# Side-chain swaps in a nanobody against a Rosoideae S-protein homolog

The nanobody is modelled against a surface of β-strands and adjoining loops on an S-protein homolog from Rosoideae, where aromatic and aliphatic side chains lie among polar and charged ones. All structures and binding effects described here are computed, and confirming them would take experiments.

Target sequence: MNTLATFSLFLLLTLYLVGSSTADYKANIFNNLPGNANLTVHCKSAGSDLGTQTITYLHDFTWTINNILKCDMSWGNVKGNFDIFDPKRDASRCAYGNTCFWRVKEDGLYLFIQEHKRLELQFKWPGKIFA

Starting nanobody sequence: QVQLVESGGGLVQAGGSLRLSCAASGFTISTSAQAWFRRAPGKEREFVAAILVFEGSDEYTDSVKGRFTISRDHAKNTVSLQMNSLRPEDTAVYYCARTNDFDDLTEASSYYYWGQGTRVTVSA

In silico complex, binder last:
Amino acid sequence: MNTLATFSLFLLLTLYLVGSSTADYKANIFNNLPGNANLTVHCKSAGSDLGTQTITYLHDFTWTINNILKCDMSWGNVKGNFDIFDPKRDASRCAYGNTCFWRVKEDGLYLFIQEHKRLELQFKWPGKIFA
Amino acid sequence: QVQLVESGGGLVQAGGSLRLSCAASGFTISTSAQAWFRRAPGKEREFVAAILVFEGSDEYTDSVKGRFTISRDHAKNTVSLQMNSLRPEDTAVYYCARTNDFDDLTEASSYYYWGQGTRVTVSA
């Protein structure tokens, strides 16, 4: 058995596995809106149109992504465009399971901040005023 | 309809182990928070452990750290509590709970759905 060839193959396999384990993230969007409202979400990543999802009350949808994720969201007369995933901003915030957990509420978009173990408001809906 | 059913309770001697299971129906556990609470005779419910969908998201009350492990089996849609090195003060009815909000995971008021409970008795 060629020991050098065996060692080289094992090294290449190890390098491949490490590289693959750091590539992908998940963005989970949960509809926590009032009044049984449906959330319409249309996302794009790295120039690719990922289509439109209608997320019904108390349901979610998850995208697998490896680059910036921008989404148009709307419910009722409310709409906005948001950076749902940005590798520079979010890689450290979503490190557990490489997953960003978004909760969409009447006053805006909350992200679960894993270091603080709580939801924190990230974006308000444009043009909507709350007391 | 969302339903949670606990199992695996029973009588065990101090130092022993039990594994509780919580079968979930009417939702998937992959995007929600699940927890175990317990109620000893004559006392209020207290937080035991909680978990989100990802590794490292588990949290425990201080008195069970290092002895109890919460885990999920996504294929079976179950949440489990492995209880090792059991003590008489662990005697309680154990309840499984679920929420889709990730507010305060240690507070019972944060959880929308509850099982009926499974009894654990730890004898000296």

Numbering is sequential along each chain and follows no antibody scheme. Each mutant is built on and compared with the working design, the best sequence up to that point.

## CDR2 and CDR3 on the target's strands

Relative to the starting nanobody, Glu55Phe/Asp101Ser greatly strengthens the predicted association. The start has no reliable placement on the target, whereas the mutant sets Phe55 of CDR2 against target Tyr96, Phe101, Phe112 and Gln114. Ser101 of CDR3 only grazes target Phe30, Asn32, Arg103 and Leu119. A phenyl ring plausibly suits the aromatic patch better than a carboxylate, although the effects of the swaps cannot be separated. Both enter the working design.

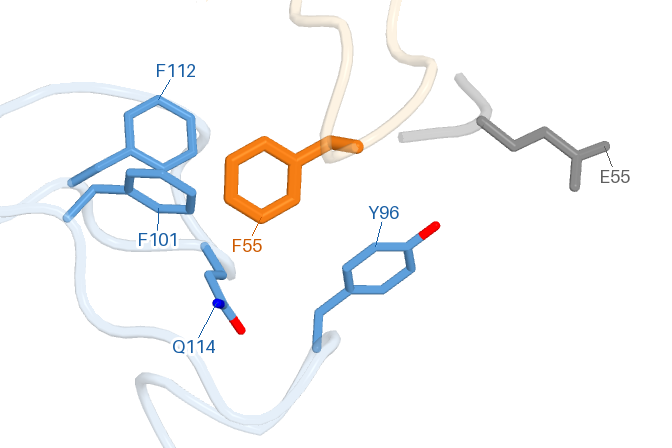
Glu55Phe beside target Tyr96, Phe101, Phe112 and Gln114, with the old binder laid onto the new pose (old side chain gray, new orange, target residues blue). Each close-up shows one of several predicted models, with close polar atoms joined by dashes; the text counts only contacts that most of the models share.

Consider Asn100Tyr/Ser101Tyr in CDR3, which is expected to worsen binding sharply. Binder Asn100 rests on target Phe30, hydrogen-bonds to target Asp60 and makes a backbone hydrogen bond to target Arg103, while Ser101 makes only light contact. With adjacent tyrosines, perhaps too bulky for this stretch, the nanobody has no dependable pose. Neither swap is kept.

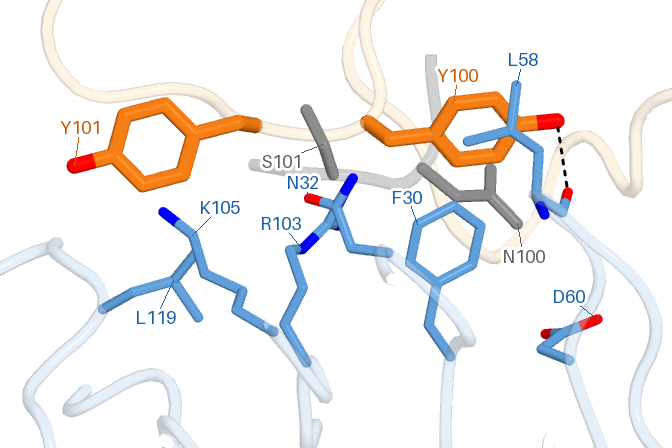
Asn100Tyr/Ser101Tyr among target Phe30, Asn32, Asp60, Arg103 and their neighbours.

The predicted interface for Gln34Met/Tyr112His is likely better than that of the working design. Position 34 in CDR1 makes no persistent target contact as either residue. In CDR3, His112 retains the tyrosine's contact with target Leu58 but gives up target Phe30 and a hydrogen bond to target Asn32. Elsewhere, binder Asp103 gains contact with target Leu119. These changes do not clearly explain the improvement, and both swaps are carried forward.

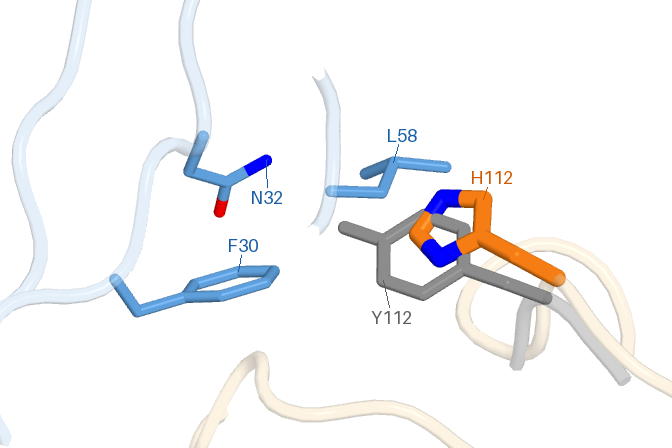
Tyr112His with target Phe30, Asn32 and Leu58.

## The surface around target Phe30, Asn32 and Asp60

Relative to the working design, Arg98Leu/Ser101Phe in CDR3 greatly weakens the modelled association. Ser101 brushes target Phe30, Asn32 and Lys105, and its phenylalanine replacement presses against target Phe30, Asn32 and Leu58, so closer packing does not guarantee a gain. Neither residue at binder position 98 steadily engages the target, though losing the arginine could alter the loop's shape. Both swaps are dropped.

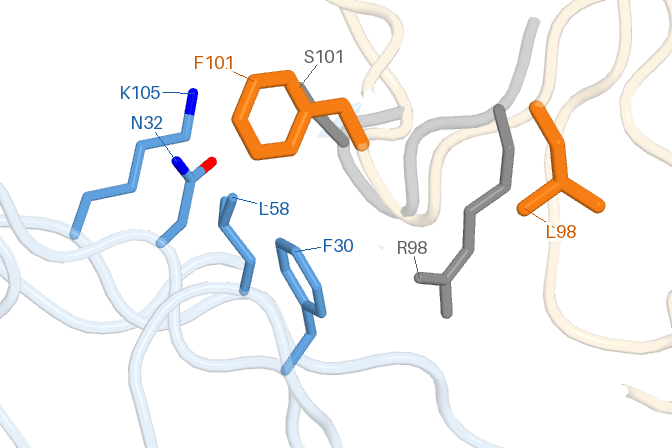
Arg98Leu/Ser101Phe with target Phe30, Asn32, Leu58 and Lys105.

Consider Leu52Val/Asn100Gln, which tends to worsen predicted binding. Gln100 reproduces the asparagine's contacts with target Phe30, Asp60 and Arg103, but in CDR2 the shorter Val52 loses the leucine's contact with target Phe112. That gap may be responsible, as may the cost of fitting a longer amide at position 100. The working design is unchanged.

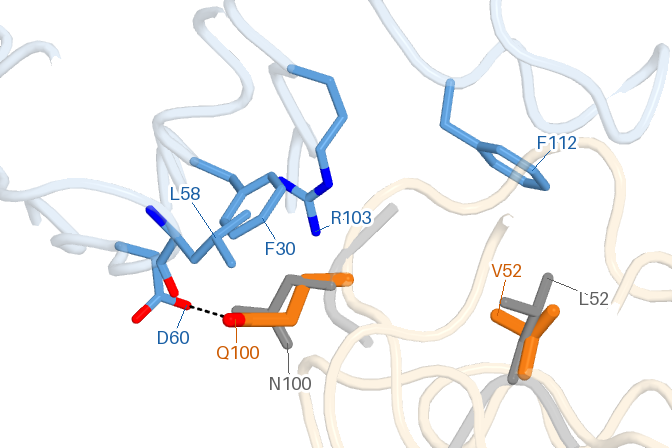
Leu52Val/Asn100Gln with target Phe30, Leu58, Asp60, Arg103 and Phe112.

The computed interface for Asn100Tyr alone is likely worse than that of the working design. Tyrosine preserves the contact with target Phe30 and the hydrogen bonds to target Asp60 and Arg103, and adds packing against target Leu58 and Asp60. No lost contact accounts for the decline, which suggests that the compact asparagine makes these bonds with less strain. Asn100 stays.

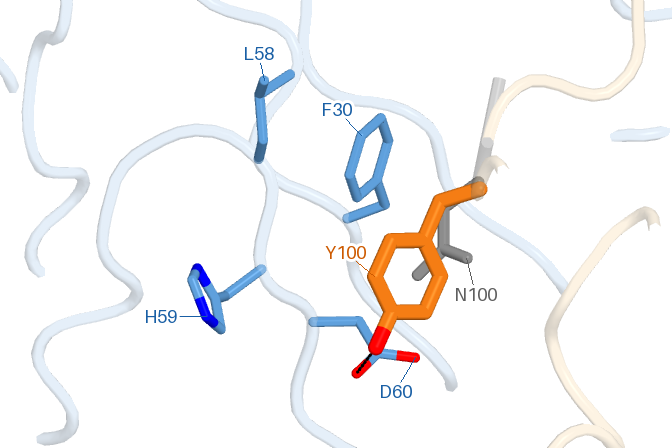
Asn100Tyr with target Phe30, Leu58, His59 and Asp60.

Relative to the working design, Ser101Arg strengthens the predicted association. Where serine only skims the surface, arginine forms a hydrogen bond to target Asn32. It also brings a positive charge near target Lys105, but the new bond appears to outweigh any repulsion. Arg101 joins the working design.

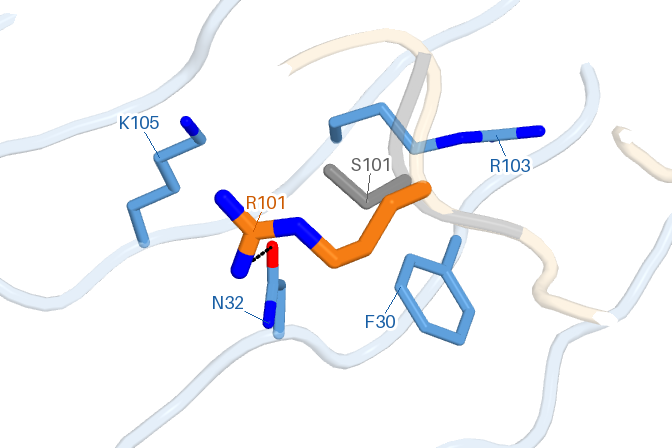
Ser101Arg with target Phe30, Asn32, Arg103 and Lys105.

## The aromatic patch facing CDR2

Consider Phe55Ile/Ser109Glu, which is expected to worsen binding. Ile55 still meets target Tyr96 and Phe112 but no longer reaches target Phe101 or Gln114. Position 109 in CDR3 has no lasting target contact before or after. Reduced coverage of the patch is the likelier cause, though the added charge may contribute. Neither swap is retained.

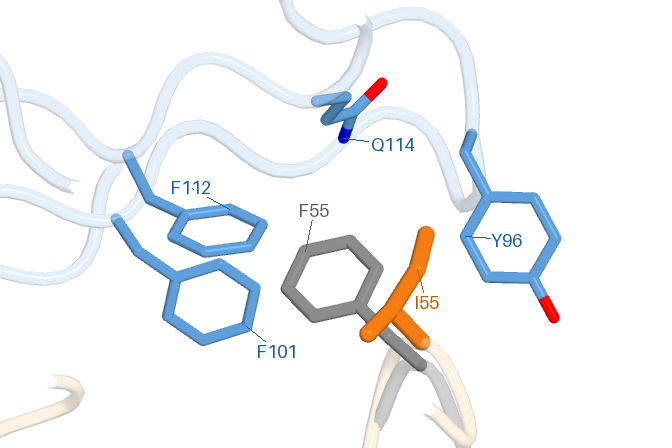
Phe55Ile with target Tyr96, Phe101, Phe112 and Gln114.

The modelled interface for Phe54Tyr/Phe55Leu is likely far worse than that of the working design. Binder Phe54 lies against target Tyr96, Gly97, Thr99 and Phe101. Tyr54 hydrogen-bonds to the target's Thr99 and Gly97 backbone, but stops packing against its Tyr96 and Thr99. Leu55 gains a backbone hydrogen bond to target Tyr96 while losing target Phe101 and Gln114. The new bonds apparently fail to repay the lost packing, and both phenylalanines remain.

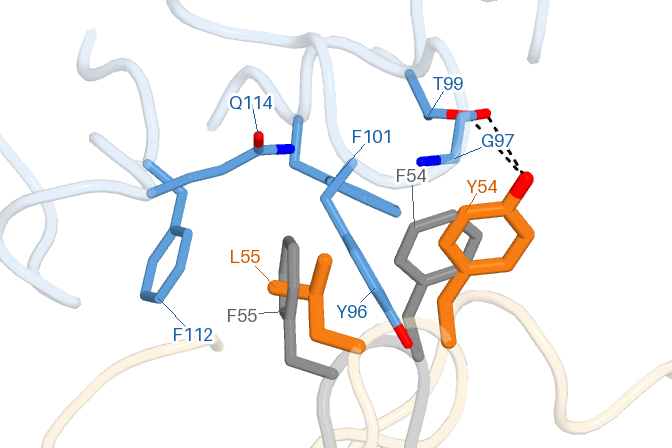
Phe54Tyr/Phe55Leu with target Tyr96, Gly97, Thr99, Phe101, Phe112 and Gln114.

## Across the CDR2 and CDR3 footprint

Relative to the working design, Leu52Arg/Asn100Trp greatly weakens the computed association. Arg52 trades leucine's packing against target Phe112 for glancing contact with that residue and target Lys117. Trp100 hydrogen-bonds to target Asn32 in place of Asp60. Nearby, binder Arg101 loses its bond to target Asn32, binder Phe102 its contact with target Leu119, and binder Asp103 its salt bridge with target Lys105. The large indole may displace CDR3, and the mutant is set aside.

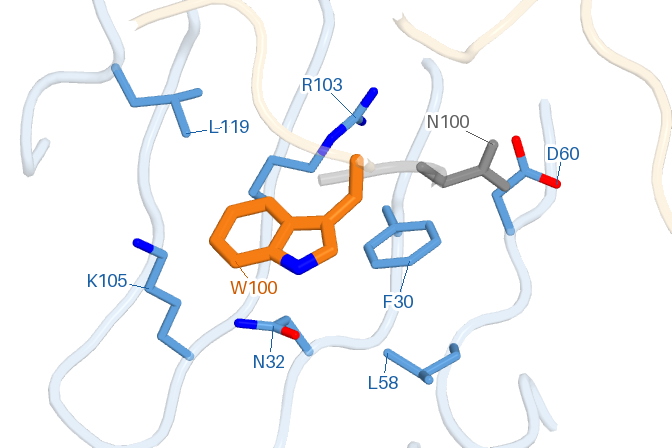
Asn100Trp among target Phe30, Asn32, Asp60, Arg103, Lys105 and Leu119.

Consider Phe54Val/Arg101Tyr, which is predicted to worsen binding severely. Of the phenylalanine's partners, Val54 keeps only target Phe101. Binder Tyr101 lies against target Phe30 and Asn32 without the arginine's hydrogen bond. Either loss could matter, and neither swap is adopted.

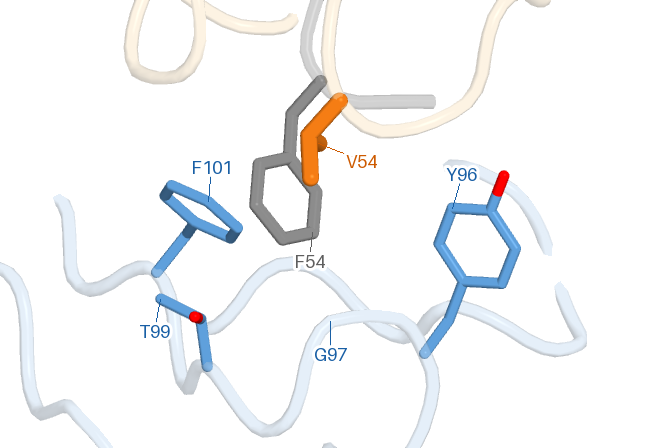
Phe54Val with target Tyr96, Gly97, Thr99 and Phe101.

The predicted interface for Leu52Met/Asn100Arg is likely poorer than that of the working design. Met52 maintains contact with target Phe112. Arg100 still engages target Phe30 and Arg103, forms a salt bridge with target Asp60 and hydrogen-bonds to the backbone of target Leu58. However, binder Arg101 loses its bond to target Asn32, so the longer side chain may gain at its neighbour's expense. The working design stands.

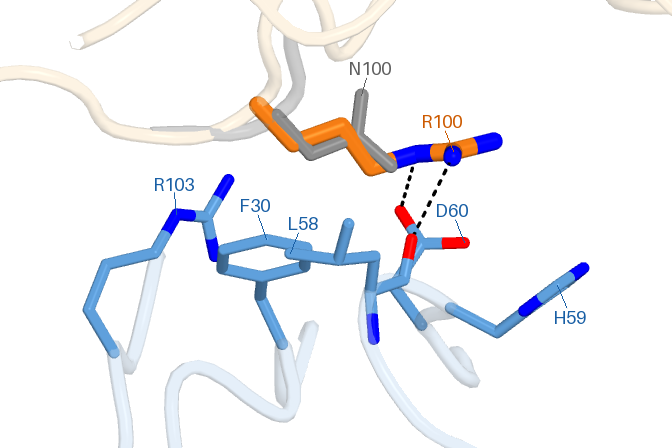
Asn100Arg with target Phe30, Leu58, His59, Asp60 and Arg103.

Relative to the working design, Phe55Ile/Phe102Trp greatly weakens the modelled association. Ile55 gains a backbone hydrogen bond to target Tyr96 but again loses target Phe101 and Gln114. In CDR3, Trp102 contacts target Phe101, Arg103, Phe112 and Leu119, just as phenylalanine does, so any penalty from its bulk is not evident in the contacts. Both swaps are discarded.

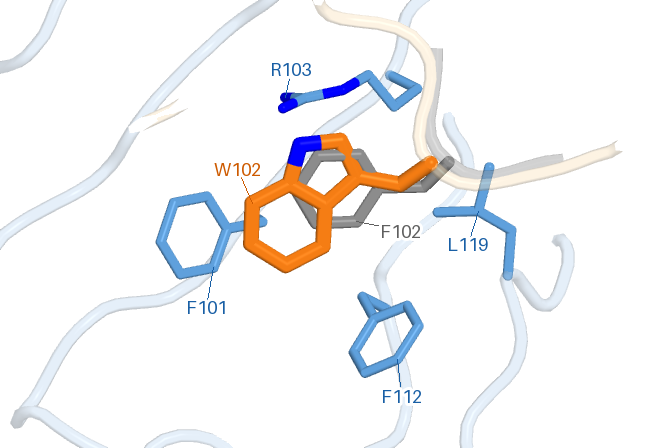
Phe102Trp with target Phe101, Arg103, Phe112 and Leu119.

Consider Phe54Tyr/Asp103Tyr, which is expected to make binding much worse. In the working design, Phe54 covers part of the aromatic patch, and Asp103 pairs with target Lys105 while touching target Leu119. The mutant cannot be placed reliably, so its contacts are unknown. Removing the carboxylate and adding a hydroxyl at position 54 may both contribute. Neither change is kept.

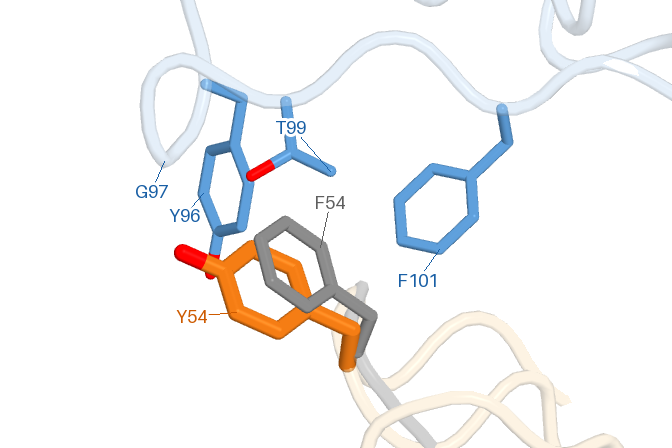
Phe54Tyr with target Tyr96, Gly97, Thr99 and Phe101, the mutant laid onto the working design's pose.

The computed interface for Phe55Ile/Glu59Tyr is likely far worse than that of the working design. Ile55 holds only target Tyr96 and Phe112. Also in CDR2, Tyr59 grazes target Lys117, whereas glutamate has no stable partner on the target. Losing the ring at position 55 probably contributes, but the contacts do not explain the size of the decline. The mutant is not carried forward.

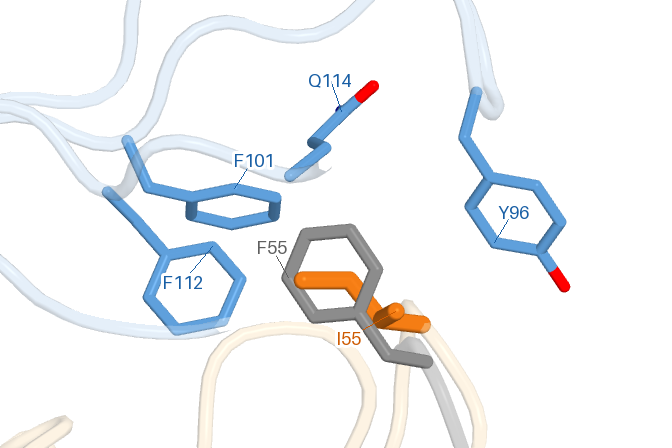
Phe55Ile beside target Tyr96, Phe101, Phe112 and Gln114.

## The whole interface

The best design of the series carries Gln34Met/Glu55Phe/Asp101Arg/Tyr112His. Its interface is modelled with confidence, and its predicted binding is far better than that of the start.

Final nanobody sequence: QVQLVESGGGLVQAGGSLRLSCAASGFTISTSAMAWFRRAPGKEREFVAAILVFFGSDEYTDSVKGRFTISRDHAKNTVSLQMNSLRPEDTAVYYCARTNRFDDLTEASSYHYWGQGTRVTVSA

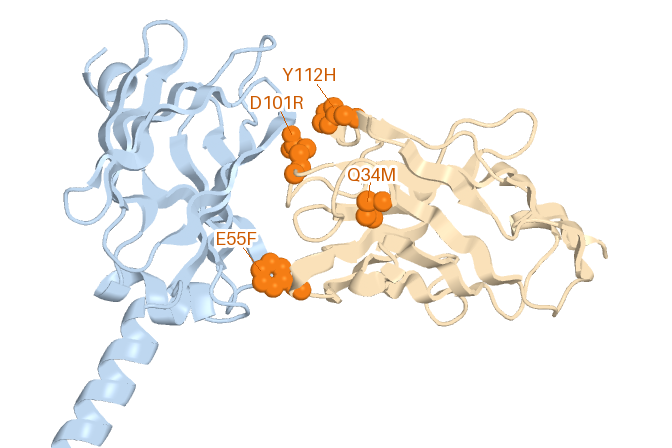
The final complex, with the target pale blue, the binder pale orange and side chains that differ from the start as orange spheres.

The predictions favor phenylalanines at binder positions 54, 55 and 102, flanked by Leu52, to cover the patch formed by target Tyr96, Phe101 and Phe112. On the polar side they favor a compact Asn100, which, like Thr31 of CDR1, bonds to target Asp60 and Arg103. They also favor a long hydrogen-bond donor, Arg101, facing target Asn32 and an acidic Asp103 facing target Lys105. Binder His112, against target Leu58, is supported only jointly with Met34.

The predictions disfavor mutants with aliphatic residues at binder position 54 or 55, tyrosine at 54 or 103, aromatics at 101, tryptophan at 102, or larger residues at 100. Among these, only Asn100Tyr is assessed alone, so the other cautions rest on paired swaps. Overall, the predictions favor preserving the aromatic packing and the existing polar network over adding bulk or hydrogen bonds at their expense.